A lone methionine sat amid a crowd of glutamates on a largely helical face of our target, a DUF768 domain-containing protein from Actinomycetota. Our binder was a nanobody, numbered here sequentially along its chain. Every structure and every shift in binding that you will hear about was a prediction, and none was measured.

The target: MSTSPDIAGKTEDRLIGFISKWLGRHMGNEELRRQIAGSGTEGLSPGQVEAVEELAEELDRVAPGERGHVEMVARETVEVLALGE

The starting nanobody: QVQLVESGGGLVQAGDSLRLSCAASGRTFNIRTMAWFRQAPGKEREFVAAISLRDGNTYYADSVRGRFTISKDNAKNTVNLRMNSLKSEDTAIYYCAARDFRFRRRRSEDSIFDYWGQGTQVTVSS

Predicted complex (target, then binder):
């Protein structure tokens, strides 16, 4: 959990929402990447920032529409955002 | 600190099945995910399958979904890849990889997987 709970809580919830939509196939890779960039990581813990940045990088590495291991990274990122690691 | 050793590769015919195993040794306490990647000649290494050791969730590349099954051995940090209905396109070196729950590193050359095996060759003749 970050030391700025109001800002961190909104950022965590927003990102969890976007990532969950992607996991549910209601959002494509490019759109998720844009929503991550637009949300930013203000207020997140260093571990949470690393997880979000890792997901963003993996989204950039895969072919358009490819999911593969990115689903694994996305689930891990949601866990880190929810648990405050 | 972690060593991964693949086994089970070989030469088979299209339509055959093959089972790969990956055994992890060393300081394996923190390994949270194990995965298989493959690299065919002249191609980039690609994801094949992964399994979370914590919750058992599995993940597959679209090209192998329905044909390959990743599973873990409950007794050890060992994972298996059962490959059914093999095609010539599955010919590749198959690498085992492992992800430590404490590492969340990002580099252009680095993978999200911290440890890699040396690979085992799978060749599918048509």
């Amino acid at each position: 959990m970050s030391t700025s709970p109001d800002i961190a809580g909104k950022t965590e919830d927003r990102l969890i929402g976007f990532i969950s939509k992607w996991l549910g196939r209601h959002m494509g890779n490019e759109e998720l990447r844009r929503q991550i960039a637009g949300s930013g990581t203000e207020g997140l813990s260093p571990g949470q920032v690393e997880a979000v940045e890792e997901l963003a990088e993996e989204l950039d590495r895969v072919a358009p529409g490819e999911r593969g291991h990115v689903e694994m990274v996305a689930r891990e990122t949601v866990e880190v955002l929810a648990l405050g690691e | 600190q972690v060593q991964l050793v693949e086994s089970g590769g070989g030469l088979v015919q299209a339509g055959d099945s093959l089972r790969l195993s990956c055994a992890a040794s060393g300081r394996t306490f923190n390994i949270r995910t194990m995965a298989w990647f493959r690299q065919a000649p002249g191609k980039e290494r690609e994801f094949v399958a992964a399994i979370s050791l914590r919750d058992g969730n599995t993940y597959y590349a679209d090209s192998v979904r329905g044909r390959f099954t990743i599973s873990k051995d409950n007794a050890k940090n060992t994972v298996n890849l059962r490959m059914n209905s093999l095609k010539s396109e599955d010919t590749a070196i198959y690498y085992c990889a492992a992800r430590d729950f404490r590492f969340r590193r990002r580099r252009s050359e680095d993978s999200i997987f911290d440890y890699w095996g040396q690979g085992t060759q799978v060749t599918v003749s048509s």

Each variant was built on, and compared with, the best design so far, which I'll call the reference. The first reference was the starting nanobody, which had no reliable modelled position on the target.

## Proline at 112

The predicted affinity conferred by Ile112Pro, in CDR3, trailed that of the reference. Neither design settled convincingly on the target, so there were no contacts to explain the difference. We kept isoleucine.

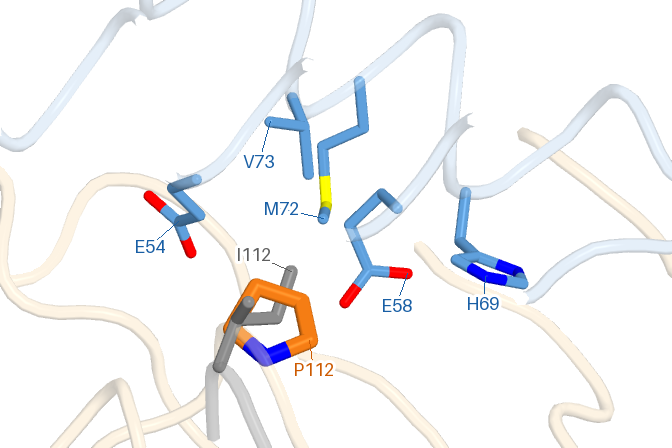
Ile112Pro, with the old side chain in gray, the new one in orange, and target residues Glu54, His69 and Met72 among those in blue. These views use one predicted model apiece and draw its polar contacts as dashes; only those that persist from model to model count as bonds in the text.

## Tyrosine at 113

With Phe113Tyr, next door in CDR3, the modelled complex seemed more tightly bound. A credible pose now emerged, in which Tyr113 lay against the target's His69 and hydrogen-bonded to it. Tyrosine is phenylalanine plus a hydroxyl, so the likely gain was a polar link to the histidine from a ring that could also pack against it. This became the reference.

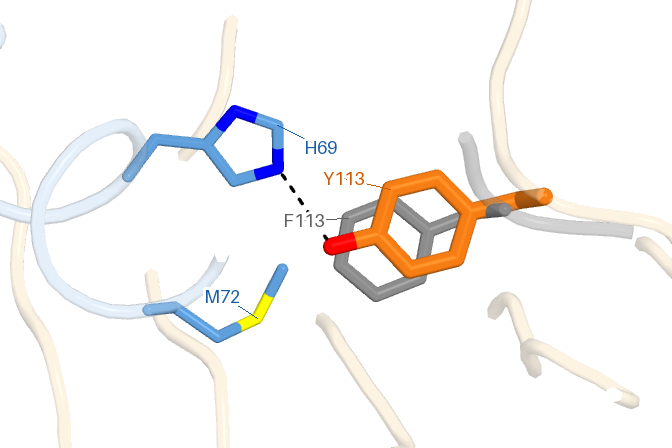
Phe113Tyr, shown with the target's His69 and Met72.

## Tyrosine at 105

In silico, Arg105Tyr lowered affinity for the target. Arg105, in CDR3, had made a backbone hydrogen bond to the target's Glu50, and with tyrosine the pose became uncertain. Tyrosine has the same backbone, so the cause may have been an altered loop shape or the loss of positive charge near an acidic surface. Arginine stayed.

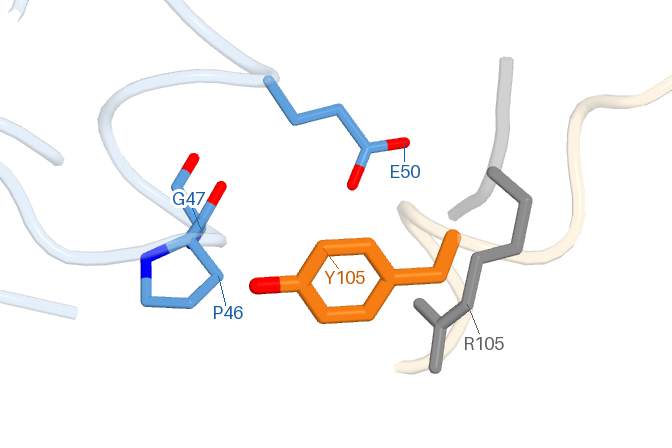
Arg105Tyr laid onto the earlier pose, with the target's Pro46, Gly47 and Glu50.

## Tyrosine at 103

The computed affinity with Phe103Tyr roughly equalled that of the reference. Phe103, in CDR3, had no lasting contact, whereas tyrosine rested against the target's Gly47 and Glu50. The extra contact brought no clear benefit, and the reference stood.

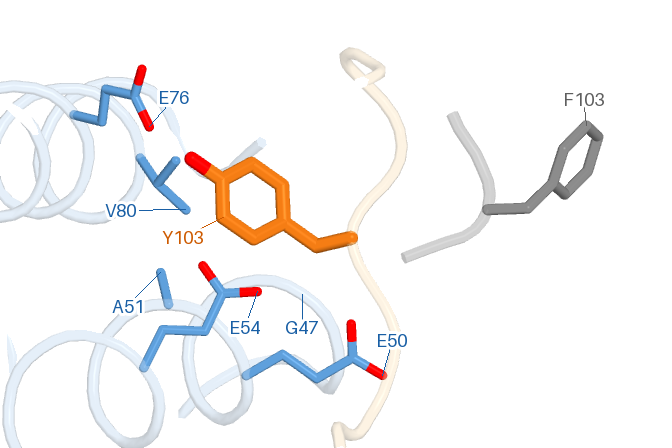
Phe103Tyr, with the old binder laid onto the new pose, shown with target residues including Gly47, Glu50 and Glu54.

## Tyrosine at 106

With Arg106Tyr, the predicted complex seemed about as tightly bound as before. Neither side chain at this CDR3 position held steadily to the target, which suggested that not every arginine in the loop mattered for binding. The change was set aside.

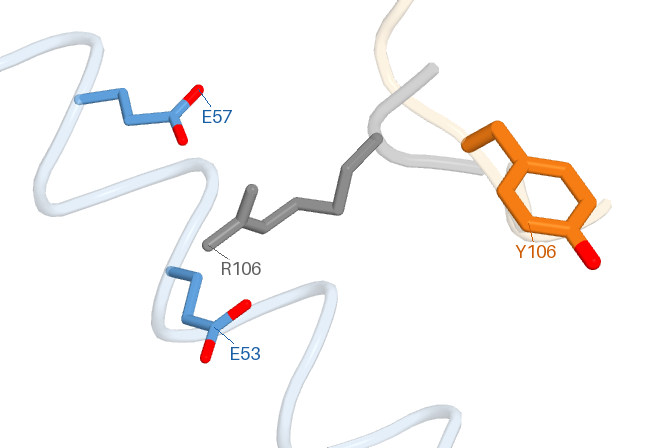
Arg106Tyr, shown with the target's Glu53 and Glu57.

## Tyrosine at 112

Ile112Tyr was expected to lower affinity. In the reference, Ile112 nestled against the target's Glu54 and His69, but with tyrosine no dependable pose remained. Since proline had also fared worse, this spot may have suited isoleucine's particular shape, with a large ring too bulky and proline too constraining. We retained isoleucine.

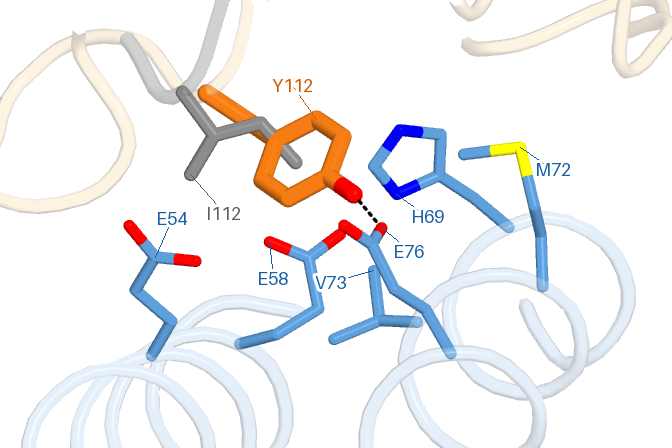
Ile112Tyr, shown with target residues including Glu54, His69 and Val73.

## Tryptophan at 105

The affinity predicted for Arg105Trp fell short of the reference's. The pose that had held the backbone bond to the target's Glu50 again gave way to uncertainty. Both aromatic replacements had now lost ground, consistent with a preference for a flexible, positive side chain here, and Arg105 remained.

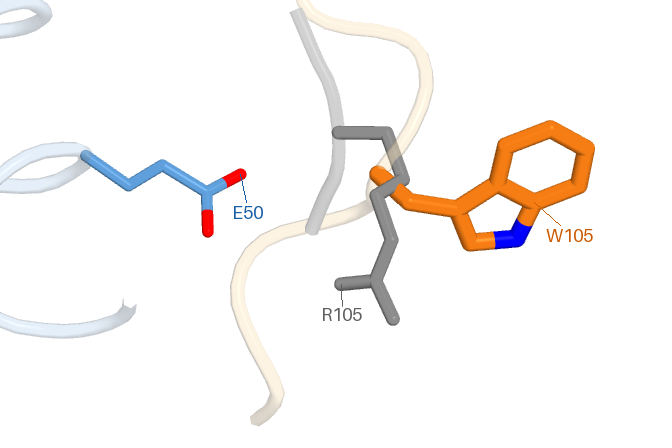
Arg105Trp, shown with the target's Glu50.

## Tryptophan at 59

With Tyr59Trp, in CDR2, the modelled complex seemed far more loosely bound. Tyr59 had lain across the target's Glu71, Met72 and Arg75, where a flat ring could cover the methionine and the carbon stems of its charged neighbours. The tryptophan variant could not be placed reliably, perhaps because its double ring was too large for that seat. Tyrosine stayed.

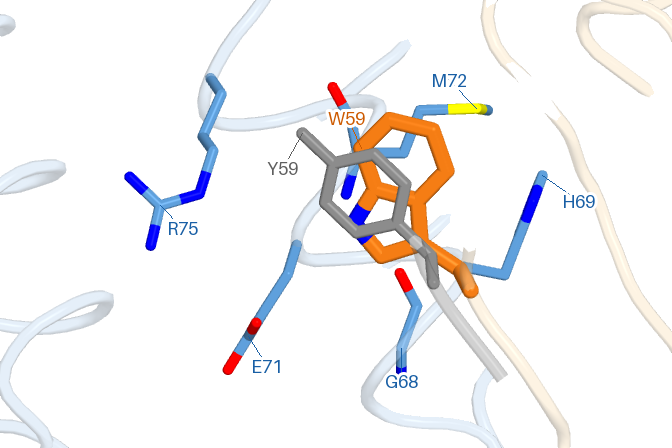
Tyr59Trp, shown with target residues including Glu71, Met72 and Arg75.

## Leucine at 113

In silico, Tyr113Leu sharply lowered affinity. Leucine offered neither the ring that had packed on the target's His69 nor the hydroxyl for a hydrogen bond, and the binder lost its defined position. A hydrophobic side chain alone was apparently not enough, so we kept Tyr113.

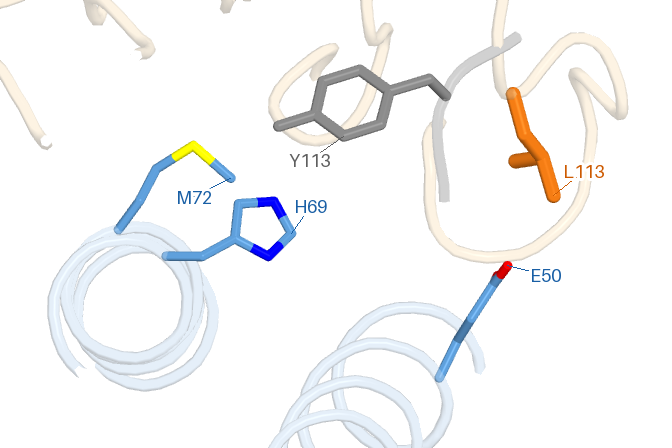
Tyr113Leu laid onto the earlier pose, with the target's Glu50, His69 and Met72.

## Positions 104 and 113

The predicted affinity conferred by Arg104Thr/Tyr113Phe trailed far behind that of the reference. Arg104, in CDR3, had only grazed the target's Glu50, while Tyr113 had been hydrogen-bonded to His69. Together the changes left no trustworthy pose. Losing the hydroxyl was a plausible cause, since the starting design had also lacked both it and a clear pose, but Arg104Thr was never tested alone. Neither change was kept.

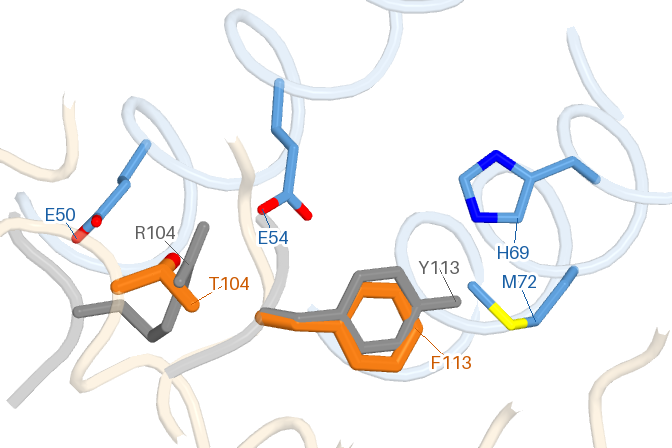
Arg104Thr/Tyr113Phe laid onto the earlier pose, with the target's Glu50, Glu54, His69 and Met72.

## Positions 33 and 103

With Thr33Tyr/Phe103Tyr, the computed complex seemed far more tightly bound. Thr33, in CDR1, had touched the target's Met72 and hydrogen-bonded to Glu76. Tyr33 gave up that bond but stayed on the methionine, while Tyr103 now leaned on the target's Glu54. Elsewhere, the binder's Glu46 moved out of a like-charge encounter with the target's Glu66, and its Asp62 lost contact with the target's Gly65.

Recall that Phe103Tyr alone had made little difference. That pointed to Tyr33, by itself or in partnership with Tyr103, and aromatic rings do pair well with methionine's polarizable sulfur. Both changes entered the reference.

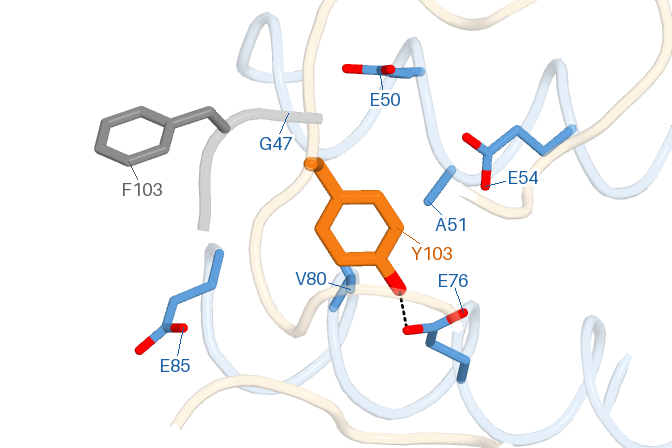
Phe103Tyr from this pair, with the old binder laid onto the new pose, shown with target residues including Glu50, Glu54 and Glu76.

## Isoleucine at 33

Tyr33Ile was predicted to weaken binding greatly. Isoleucine still touched the target's Met72, so the mere presence of a contact did not explain the drop. Both threonine and isoleucine are short and branched, and I would infer that tyrosine's broad face covered the methionine better than either. Tyr33 stayed.

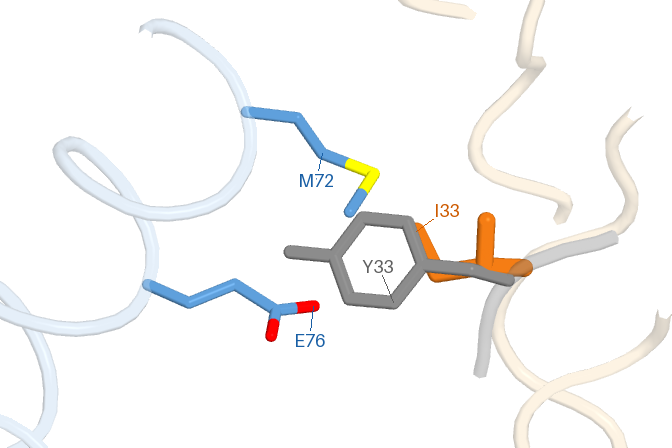
Tyr33Ile, shown with the target's Met72 and Glu76.

## Positions 52 and 57

The modelled affinity with Ser52Asp/Asn57Ile, both in CDR2, exceeded that of the reference. Position 52 had no persistent contact before or after, and Asn57 had merely brushed the target's Arg75, which Ile57 did not steadily reach. The contacts left the gain unexplained, and neither change could be credited separately. Both were carried forward.

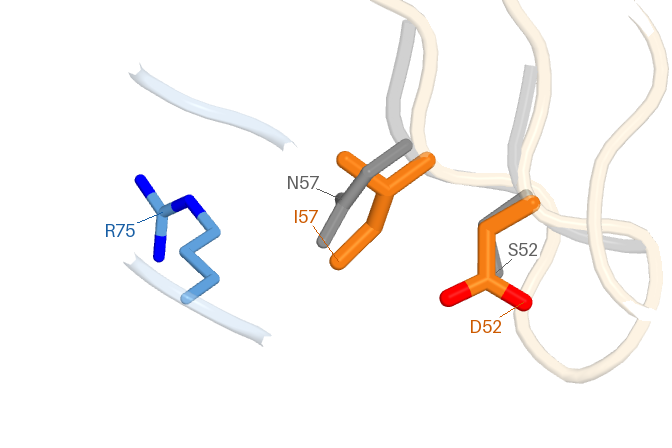
Ser52Asp/Asn57Ile, shown with the target's Arg75.

## Positions 104 and 107

With Arg104Lys/Arg107Asn, in CDR3, the predicted complex seemed about as tightly bound as the reference. Arg104 had skimmed the target's Glu50 and Glu54, lysine skimmed only Glu50, and position 107 stayed disengaged. The binder's Tyr103 gained a hydrogen bond to the target's Glu76 and packed on Glu76 and Val80, yet once more its new contacts came with no net advantage. The reference was unchanged.

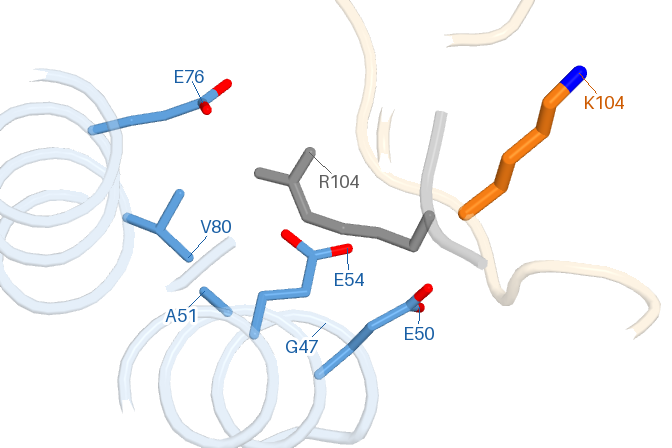
Arg104Lys from this pair, shown with target residues including Glu50, Glu54, Glu76 and Val80.

## Positions 99 and 107

In silico, Arg99Lys/Arg107Leu lowered affinity steeply. Arg99, in CDR3, had formed salt bridges with the target's Glu54 and Glu76, whereas Arg107 had no steady partner. The variant had no convincing pose. Lysine keeps the charge but lacks arginine's broad guanidinium group, which can span neighbouring carboxylates. That made position 99 the likelier cause, although leucine at 107 could not be ruled out. Both arginines stayed.

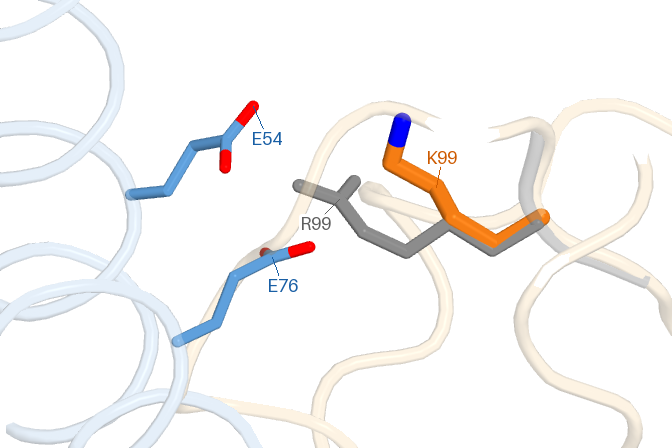
Arg99Lys from this pair, laid onto the earlier pose, with the target's Glu54 and Glu76.

## Proline at 100

The affinity expected from Asp100Pro, in CDR3, surpassed that of the reference. Neither residue made stable contact with the target. Elsewhere, the binder's Asp62 came to rest against the target's Glu66, and Arg105 lost its backbone bond to the target's Glu50. Proline may have stiffened the loop beside Arg99, or helped by removing a negative charge near an acidic surface, but the contacts did not settle the matter. The change was kept.

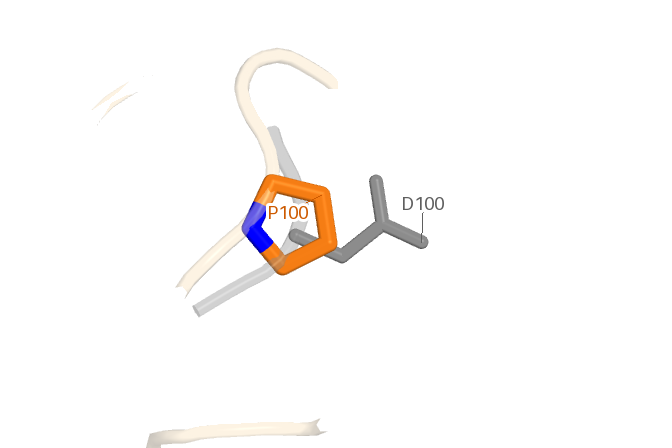
Asp100Pro, with no target residue close enough to be drawn.

## What this target wanted

That variant was the best overall, with a confidently modelled interface and far better predicted binding than the start. It carried Thr33Tyr/Ser52Asp/Asn57Ile/Asp100Pro/Phe103Tyr/Phe113Tyr.

The final nanobody: QVQLVESGGGLVQAGDSLRLSCAASGRTFNIRYMAWFRQAPGKEREFVAAIDLRDGITYYADSVRGRFTISKDNAKNTVNLRMNSLKSEDTAIYYCAARPFRYRRRRSEDSIYDYWGQGTQVTVSS

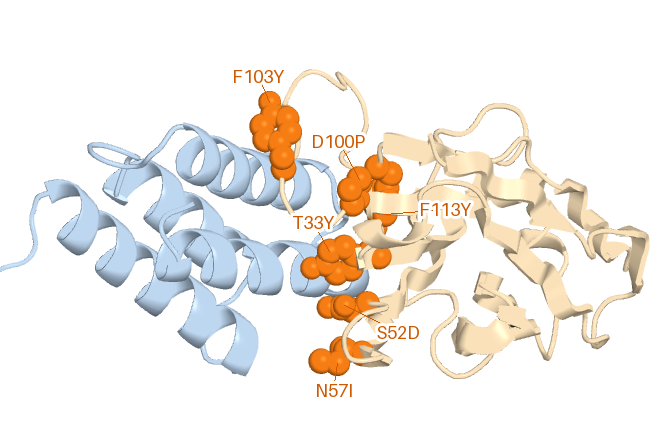
The whole final complex, with the target in pale blue, the binder in pale orange, and the side chains that differed from the start as orange spheres.

The predictions favored tyrosines over the centre of the site: Tyr33 on the target's Met72 and Glu76, Tyr59 across Glu71, Met72 and Arg75, and Tyr113 packed against and hydrogen-bonded to His69. Around that histidine, the binder's Ile112 supplied a compact hydrophobic contact that extended to Glu54, and its framework Phe47 covered Gly68 and His69.

They also favored well-placed arginines for the target's glutamates. Arg99 bridged Glu54 and Glu76, while Arg32 and Arg54 paired with Glu79, though those two, like Phe47, were never varied. The binder's Asp62 made a backbone hydrogen bond to the target's Glu66, despite their like charges. Away from direct contact, the predictions preferred Pro100 and the Asp52/Ile57 pair.

What they disfavored were short, branched side chains at the binder's position 33, tryptophan at 59, aromatic rings at 105, proline or tyrosine at 112, any loss of the tyrosine at 113, and probably lysine at 99. In these models, the target wanted closely fitting tyrosines on its methionine and histidine, with arginines reaching the acidic residues around them.